# A minibinder for a Bacillota DNA topology modulation protein

The binder covers a surface of the Bacillota DNA topology modulation protein where helices rich in aromatic side chains meet neighbouring loops, with charged residues around the rim. It is a 74-residue helical minibinder that begins by docking mainly through helices 1 and 4. All structures here are computed, as is every verdict on whether binding gains, loses or holds steady.

Target sequence: MKKIIVIGPSGSGKSTLARKIAPILNLPLYHLDQLFWQAGWKSISQEAFTEKLQEIVKKEEWIIDGNFNHSLEIRIEKADAIIFLDVPRRLYFPRIFKRYFQNYGRVRVDMSPGCVEQLDTEFLKFVWTFSKKVRPSLIEKLKGLKPEQTLIVLRSKKEVNFFIENLPSSKSDKT

Starting binder: MLEELMRLMKRRFGGQDWWDEFLREFREKSKGFSSEHEAMPEFLEILLDYAQKNGADPRAIAMVRFLYRFVASW

Here is the predicted structure of the unmutated complex.
């Protein structure tokens, strides 16, 4: 495996997994969030993002961490393996709000009363429902994989740990 | 899910002078979109721009930024 996609819901631990396996496999790691998002919560254009992504997937070796489902097929076309963290919503949903609290801490201007209003039931319901509805479109894209491509589905922390522990250190033996 | 998102944001920003102008811009820019996955990031991006330009509550802006990142990264 030399061209690896790592995908999964926000809060599933996909970036952590990618950071752990990259040195074991001796593969360059690209985080799509770092490519797309700029300082001040601005993004590059979709055209610029696609161009940068196309440059990366032409390389011989890569791990790409991130969803961005609208561009996923660019990566699938070149990938040897897809690692999908299919973690249940109940496990990753709390981590989504940990990140929300982190963003809240960075925007710390008289936050106390307004923060409570921002976390209302309708906001929580939207985040929960959105997470549920995105998964089927992702699964559909994964059904079209070629026989030579490897799909690795990890559904729990135990499965993730077992996968990491059983990775071969093949790149440490080669130049 | 676009309708839910629009209702959620209308609750927070619907009383603003610029809300109707914002909606007109969104509708114009979203012509030709075939799915909510295309429309929702655009809605949030335009809303964020209007909220920032018009000095909206920083806490409401932070929520829009969070949702924009959450939706657009999927």
């Amino acid at each position: 495996m030399k061209k690896i996609i790592v995908i999964g819901p926000s809060g599933s631990g996909k970036s952590t997994l990618a950071r752990k396996i990259a040195p074991i496999l001796n593969l360059p790691l690209y985080h799509l969030d770092q490519l797309f998002w700029q300082a001040g919560w601005k993004s590059i254009s979709q055209e610029a993002f696609t161009e940068k992504l196309q440059e990366i997937v032409k390389k011989e070796e890569w791990i790409i961490d991130g969803n961005f489902n609208h561009s996923l097929e660019i990566r699938i076309e070149k990938a040897d393996a897809i690692i999908f963290l299919d973690v249940p919503r109940r496990l990753y949903f709390p981590r989504i709000f940990k990140r929300y609290f982190q963003n809240y801490g960075r925007v710390r201007v008289d936050m106390s009363p307004g923060c409570v209003e921002q976390l209302d039931t309708e906001f929580l319901k939207f985040v929960w429902t959105f997470s549920k509805k995105v998964r089927p479109s992702l699964i559909e894209k994964l059904k079209g994989l070629k026989p030579e491509q490897t799909l690795i589905v990890l559904r729990s922390k135990k499965e993730v740990n077992f996968f990491i522990e059983n990775l071969p250190s093949s790149k440490s033996d080669k130049t | 899910m676009l309708e839910e998102l629009m209702r959620l944001m209308k609750r927070r920003f619907g009383g603003q002078d610029w809300w109707d102008e914002f909606l007109r811009e969104f509708r114009e820019k979203s012509k030709g979109f075939s799915s909510e996955h295309e429309a929702m990031p655009e809605f949030l991006e335009i809303l964020l721009d209007y909220a920032q330009k018009n000095g909206a509550d920083p806490r409401a802006i932070a929520m829009v930024r969070f949702l924009y990142r959450f939706v657009a990264s999927w």

Each round applies substitutions to the best design so far, the incumbent. They arrive in pairs, so their separate effects are uncertain.

## Helices 1 and 4 near target F123

Round 1 makes L5A in helix 1, where the leucine rests on target F126, and M63Y in helix 4, where the methionine meets target F123. The pair is predicted to be deleterious and is dropped. Both positions keep their partners and Y63 adds target Q118, but binder L8 loses target F123 and binder F66 loses target I96. The bulky tyrosine may displace its neighbours, or alanine may cover too little surface.

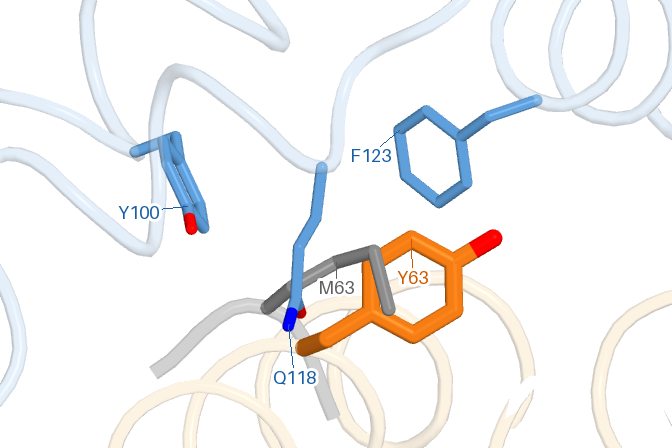
Binder M63Y near target Y100, Q118 and F123, with the old side chain gray, the new one orange and target residues blue. Only one of the repeated predictions is pictured each time, with dashes for its possible hydrogen bonds; the text follows the consensus of the predictions, so the two can differ.

Round 2 tries F66K and V71E in helix 4. Binder F66 lies against target I96, Y100 and F123, and V71 against target F126 and F130. The predicted effect is strongly deleterious, and the start remains the incumbent. No reliable binding pose emerges, so new contacts cannot be read. Burying charges against these hydrophobic groups is probably costly.

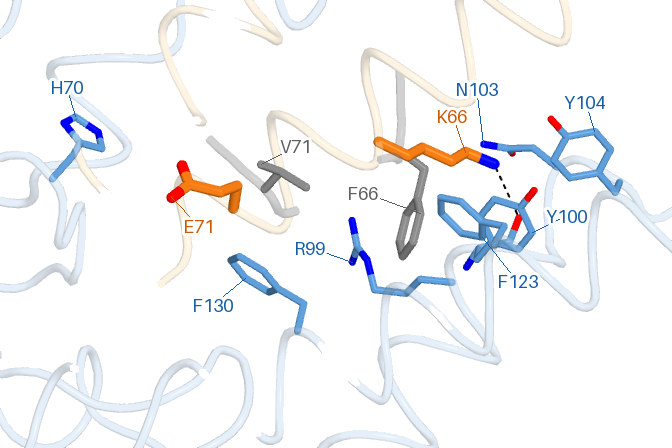
Binder F66K and V71E with target Y100, Y104, F123 and F130.

Round 3 exchanges arginines in helix 4 through R59K and R65K, at positions touching target G114 and W41 respectively. This is predicted to be neutral and is not kept. The lysines hold the same partners, with K59 also reaching target C115, which suggests that neither site needs arginine specifically.

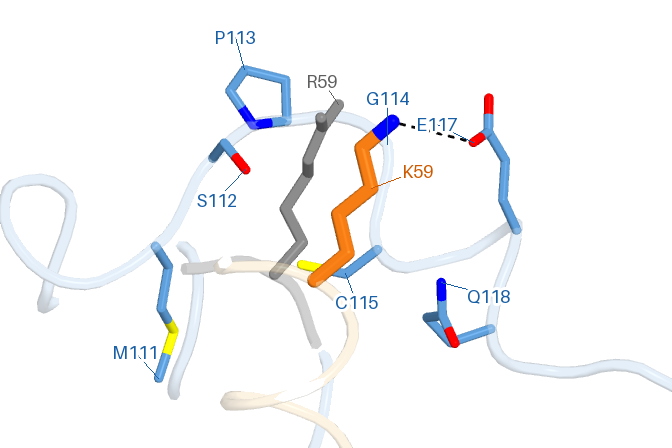
Binder R59K beside target G114, C115 and E117.

Round 4 combines L8F, at a leucine lying on target E122 and F123, with P58D, at a helix 4 proline that grazes target V107. The prediction is deleterious, so the incumbent stands. The new residues keep the old contacts, but binder R11 loses its salt bridge to target D120, and binder M63 shifts from target F123 to L119. The ring at position 8 may crowd this area.

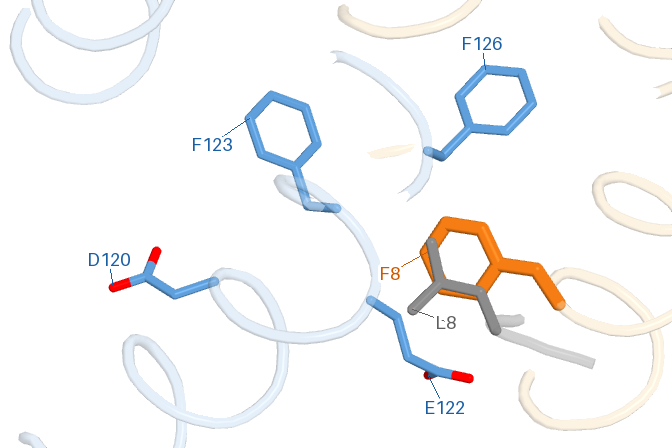
Binder L8F with target D120, E122, F123 and F126.

## The target W37 edge and binder helix 3

Round 5 introduces P58M and S73I. Besides that marginal proline, it replaces a serine near the end of helix 4 that hydrogen-bonds to target W37, sits against target F68 and pairs with its backbone. The combination is predicted to be strongly deleterious and is discarded. M58 finds no stable partner, and I73 keeps only the backbone bond. Isoleucine has no hydroxyl and may be too large for the site.

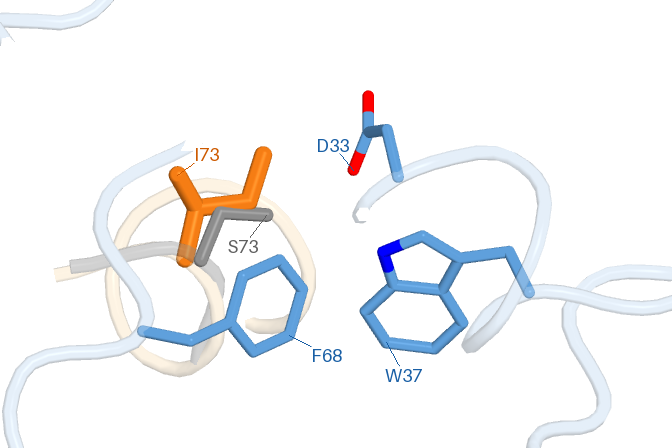
Binder S73I among target D33, W37 and F68.

Round 6 makes H37Y in helix 3, where the histidine brushes target V134, and R65F, where the arginine lies on target W41. These substitutions are predicted to be beneficial, and both enter the incumbent. Binder Y37 settles on target F130 and V134, while F65 meets target W37, W41 and Y104. Binder A62 and F66 gain contacts too. Broader aromatic packing is a plausible cause, although either ring could be responsible.

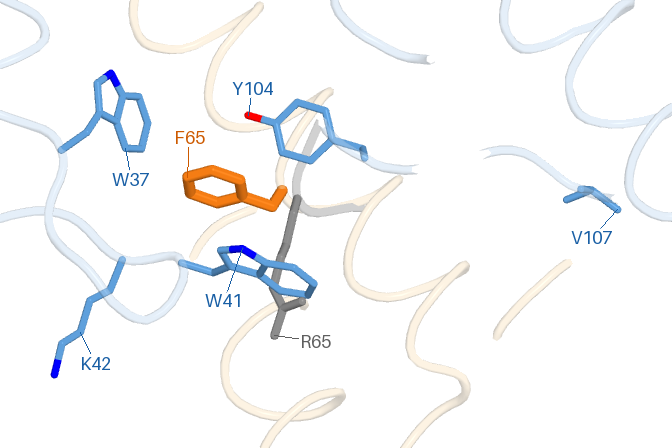
Binder R65F with target W37, W41 and Y104.

Round 7 pairs M40V, at a helix 3 methionine reaching target F126 and F130, with P58L, at the proline that now skims target W41. A strongly deleterious effect is predicted, and neither is retained. V40 hardly reaches the phenylalanines, L58 stays marginal, and binder Y37 loses target F130. Valine seems too short, though losing the proline may also affect the binder's shape.

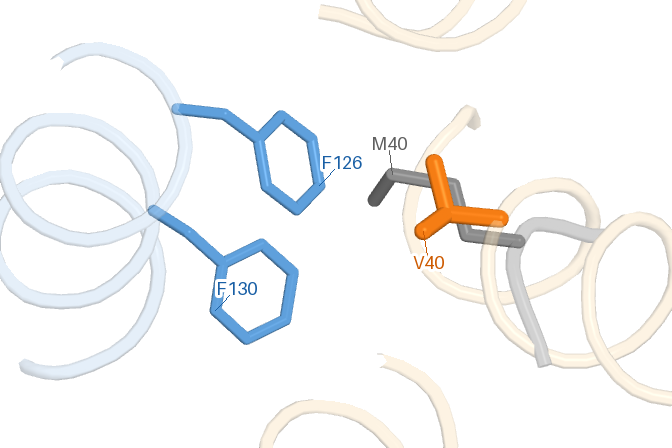
Binder M40V facing target F126 and F130.

Round 8 tests F65N and F70Y in helix 4. Binder F65 contacts target W37, W41 and Y104, and F70 contacts target S10, I96, V127 and F130. The result is predicted to be neutral, leaving the incumbent unchanged. N65 keeps only target W41, while Y70 preserves its packing and hydrogen-bonds to the backbone of target V127. Either the effects cancel or the ring at position 65 contributes little.

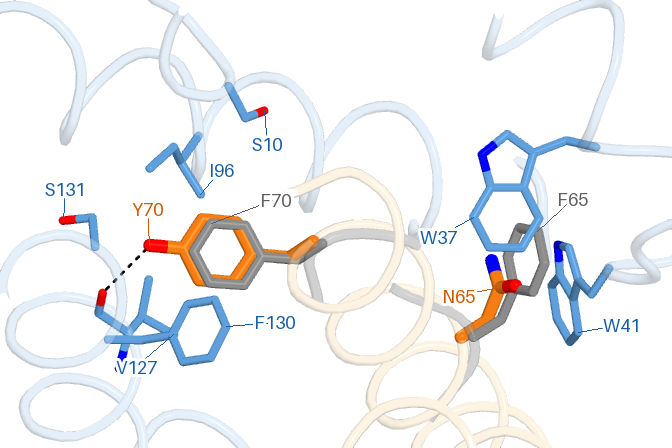
Binder F70Y and F65N with target W37, W41, I96, V127 and F130.

Round 9 applies Y68F and S73L. Binder Y68 leans on target W37 and hydrogen-bonds to target S43, while S73 bonds to target D33 and W37 and to the backbone of target F68. Together they are predicted to be strongly deleterious, and are set aside. Binder F68 packs against target F36 and W37, and L73 against target D33 and F68, but the side-chain hydrogen bonds are gone. As in round 5, this edge appears to prefer a hydroxyl to added hydrocarbon.

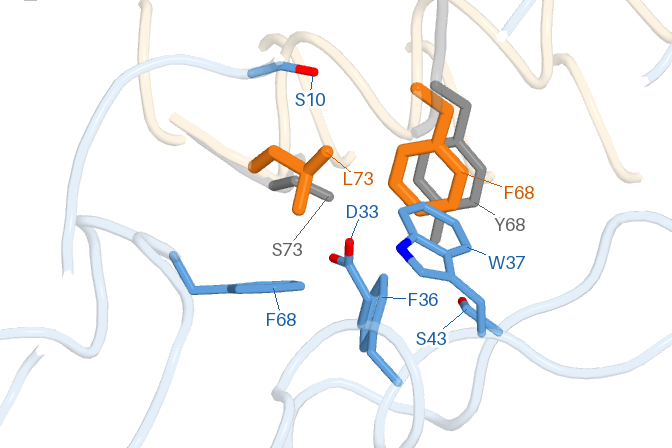
Binder S73L and Y68F near target D33, W37, S43 and F68.

## The target's acidic rim and aromatic centre

Round 10 makes R12K in helix 1, where the arginine only grazes target Q118 and L119, and E38D in helix 3, where the glutamate touches target H70. Predicted to be neutral, the pair is not carried forward. K12 forms a salt bridge with target D120, while the shorter D38 mostly withdraws from the histidine. An exposed ion pair may add little because water competes for both charges.

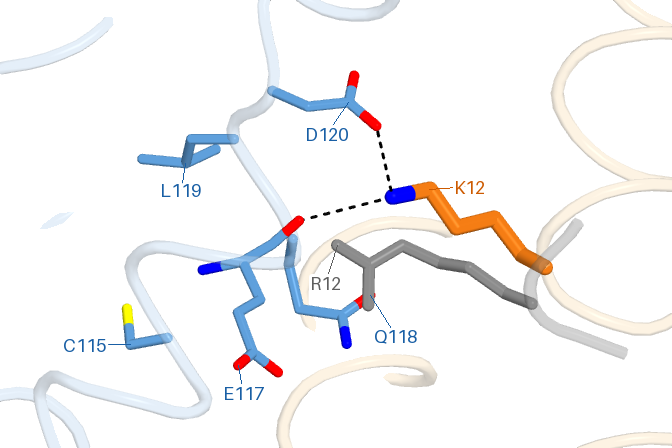
Binder R12K beside target Q118, L119 and D120.

Round 11 brings F66W and L67K to helix 4. Binder F66 sits among target I96, Y100, Y104 and F123, and L67 covers target F123 and F126. The outcome is predicted to be strongly deleterious, so the incumbent stays. W66 touches only target Y100 and N103, and K67 loses target F126. Tryptophan may not fit the pocket, and lysine probably suits the phenylalanines poorly.

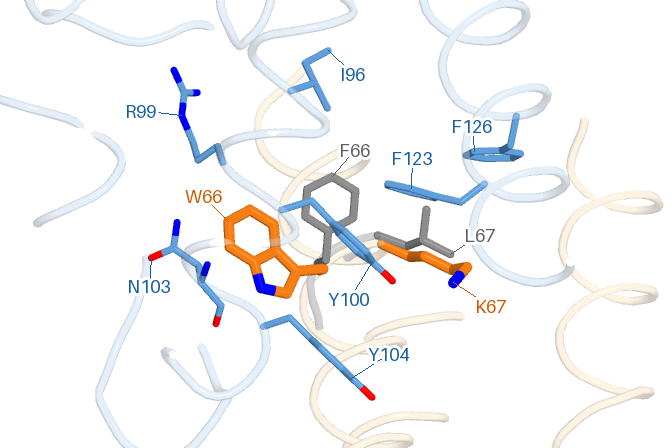
Binder F66W and L67K with target I96, Y100, N103, F123 and F126.

Round 12 combines E4W, at a helix 1 glutamate scarcely touching target F126, with F70Q, at the ring contacting target S10, I96, V127 and F130. The pair is predicted to be beneficial and becomes the incumbent. W4 spreads over target E122, K125, F126 and T129 and hydrogen-bonds to E122. Q70 makes only faint contact, and binder S73 loses its side-chain hydrogen bonds. The indole's new surface may outweigh these losses, or the slimmer glutamine may let the helix settle differently.

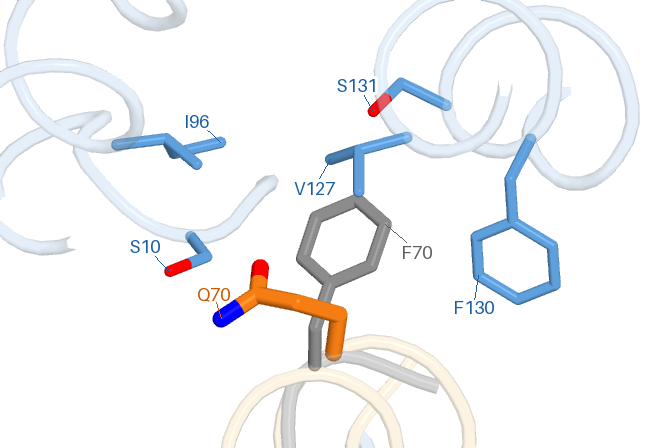
Binder F70Q near target S10, I96, V127 and F130.

Round 13 tries L8K, where the leucine now meets target E122 and F126, and F66I, where the ring meets target I96, Y100, Y104 and F123. The prediction is strongly deleterious, and both are dropped. K8 makes a salt bridge with target E122 but leaves F126, and binder W4 loses its hydrogen bond and much of its packing. I66 retains only target Y100 and F123. The ion pair apparently cannot repay the lost hydrophobic contact.

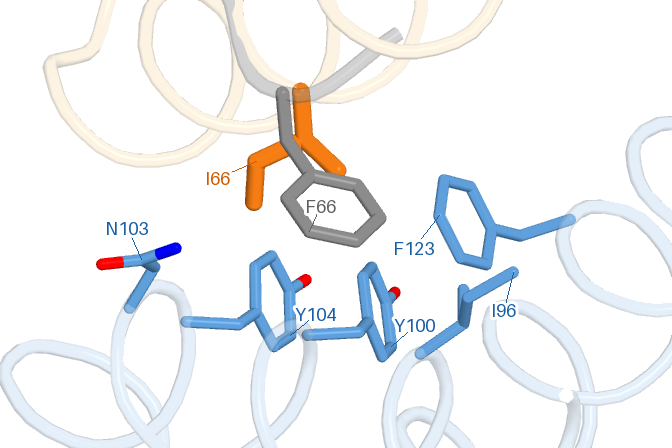
Binder F66I among target I96, Y100, Y104 and F123.

Round 14 makes R12L, at an arginine now without a consistent partner, and M63K, at a methionine that touches target F123 and whose backbone bonds to target Y104. This pair is predicted to be beneficial and joins the incumbent. L12 covers target L119 and F123, and binder M9 also reaches F123. K63 lies along target Y104 and F123 and forms a salt bridge with target D120. Unlike the tyrosine of round 1, lysine offers a flexible stem and a charged tip, which may suit this boundary, though the gain could come from the leucine.

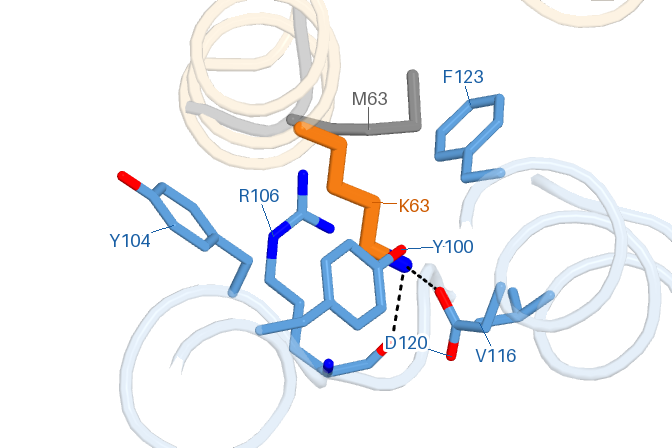
Binder M63K with target Y104, D120 and F123.

Round 15 pairs F66I with R69E in helix 4. Binder F66 currently contacts target I96, Y100 and Y104, and R69 rests on target W37. The substitutions are predicted to be strongly deleterious and are not adopted. I66 moves to target Y100, L119 and F123, while E69 touches target W37 and Y100. Losing target I96 and Y104, as in round 13, suggests that isoleucine cannot fill the pocket, although the charge reversal may contribute.

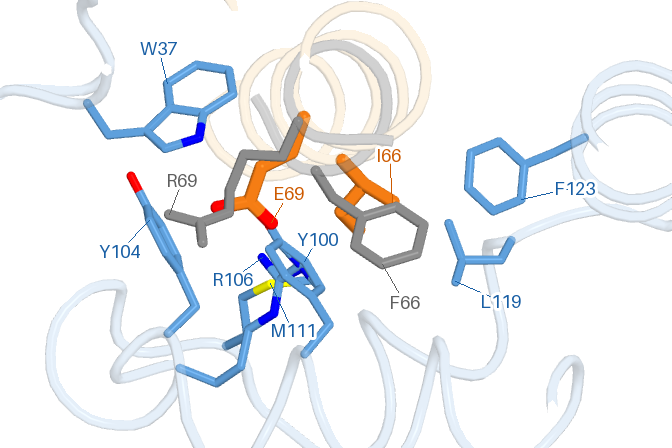
Binder F66I and R69E with target W37, Y100, Y104, L119 and F123.

## What the target wants from a binder

The best design is the incumbent from round 14, carrying E4W, R12L, H37Y, M63K, R65F and F70Q. It is predicted to bind far better than the start, with a confidently modelled interface.

Final binder: MLEWLMRLMKRLFGGQDWWDEFLREFREKSKGFSSEYEAMPEFLEILLDYAQKNGADPRAIAKVFFLYRQVASW

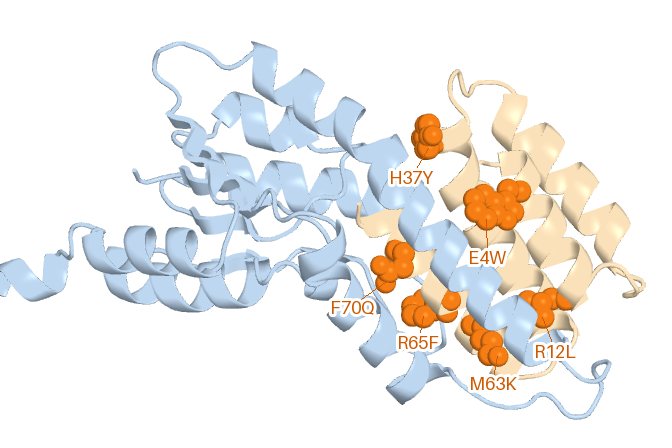
The final complex, with the target pale blue, the binder pale orange and the side chains that differ from the start as orange spheres.

The predictions favor hydrophobic cover over target L119, F123, F126 and F130, supplied by binder W4, L8, L12, Y37, M40, L67 and V71. They also favor phenylalanine at binder position 66, against target I96, Y100 and Y104, since every pair replacing it is strongly deleterious in prediction. Along the target W37 edge they favor keeping binder Y68 and the small, polar S73, with W74 anchoring the tail between target P9, F130 and V134.

Charge appears best placed at the rim, as with binder K63 beside target D120, and positions 65 and 70 seem to tolerate both aromatic and polar side chains. Allowing for the paired substitutions, the predictions argue against charges at binder positions 8, 66, 67 and 71, shorter side chains at 5 and 40, rings at 8 and 63, and bulky hydrophobes at 73. Binder P58 is also best left alone, although its faint contacts do not explain why.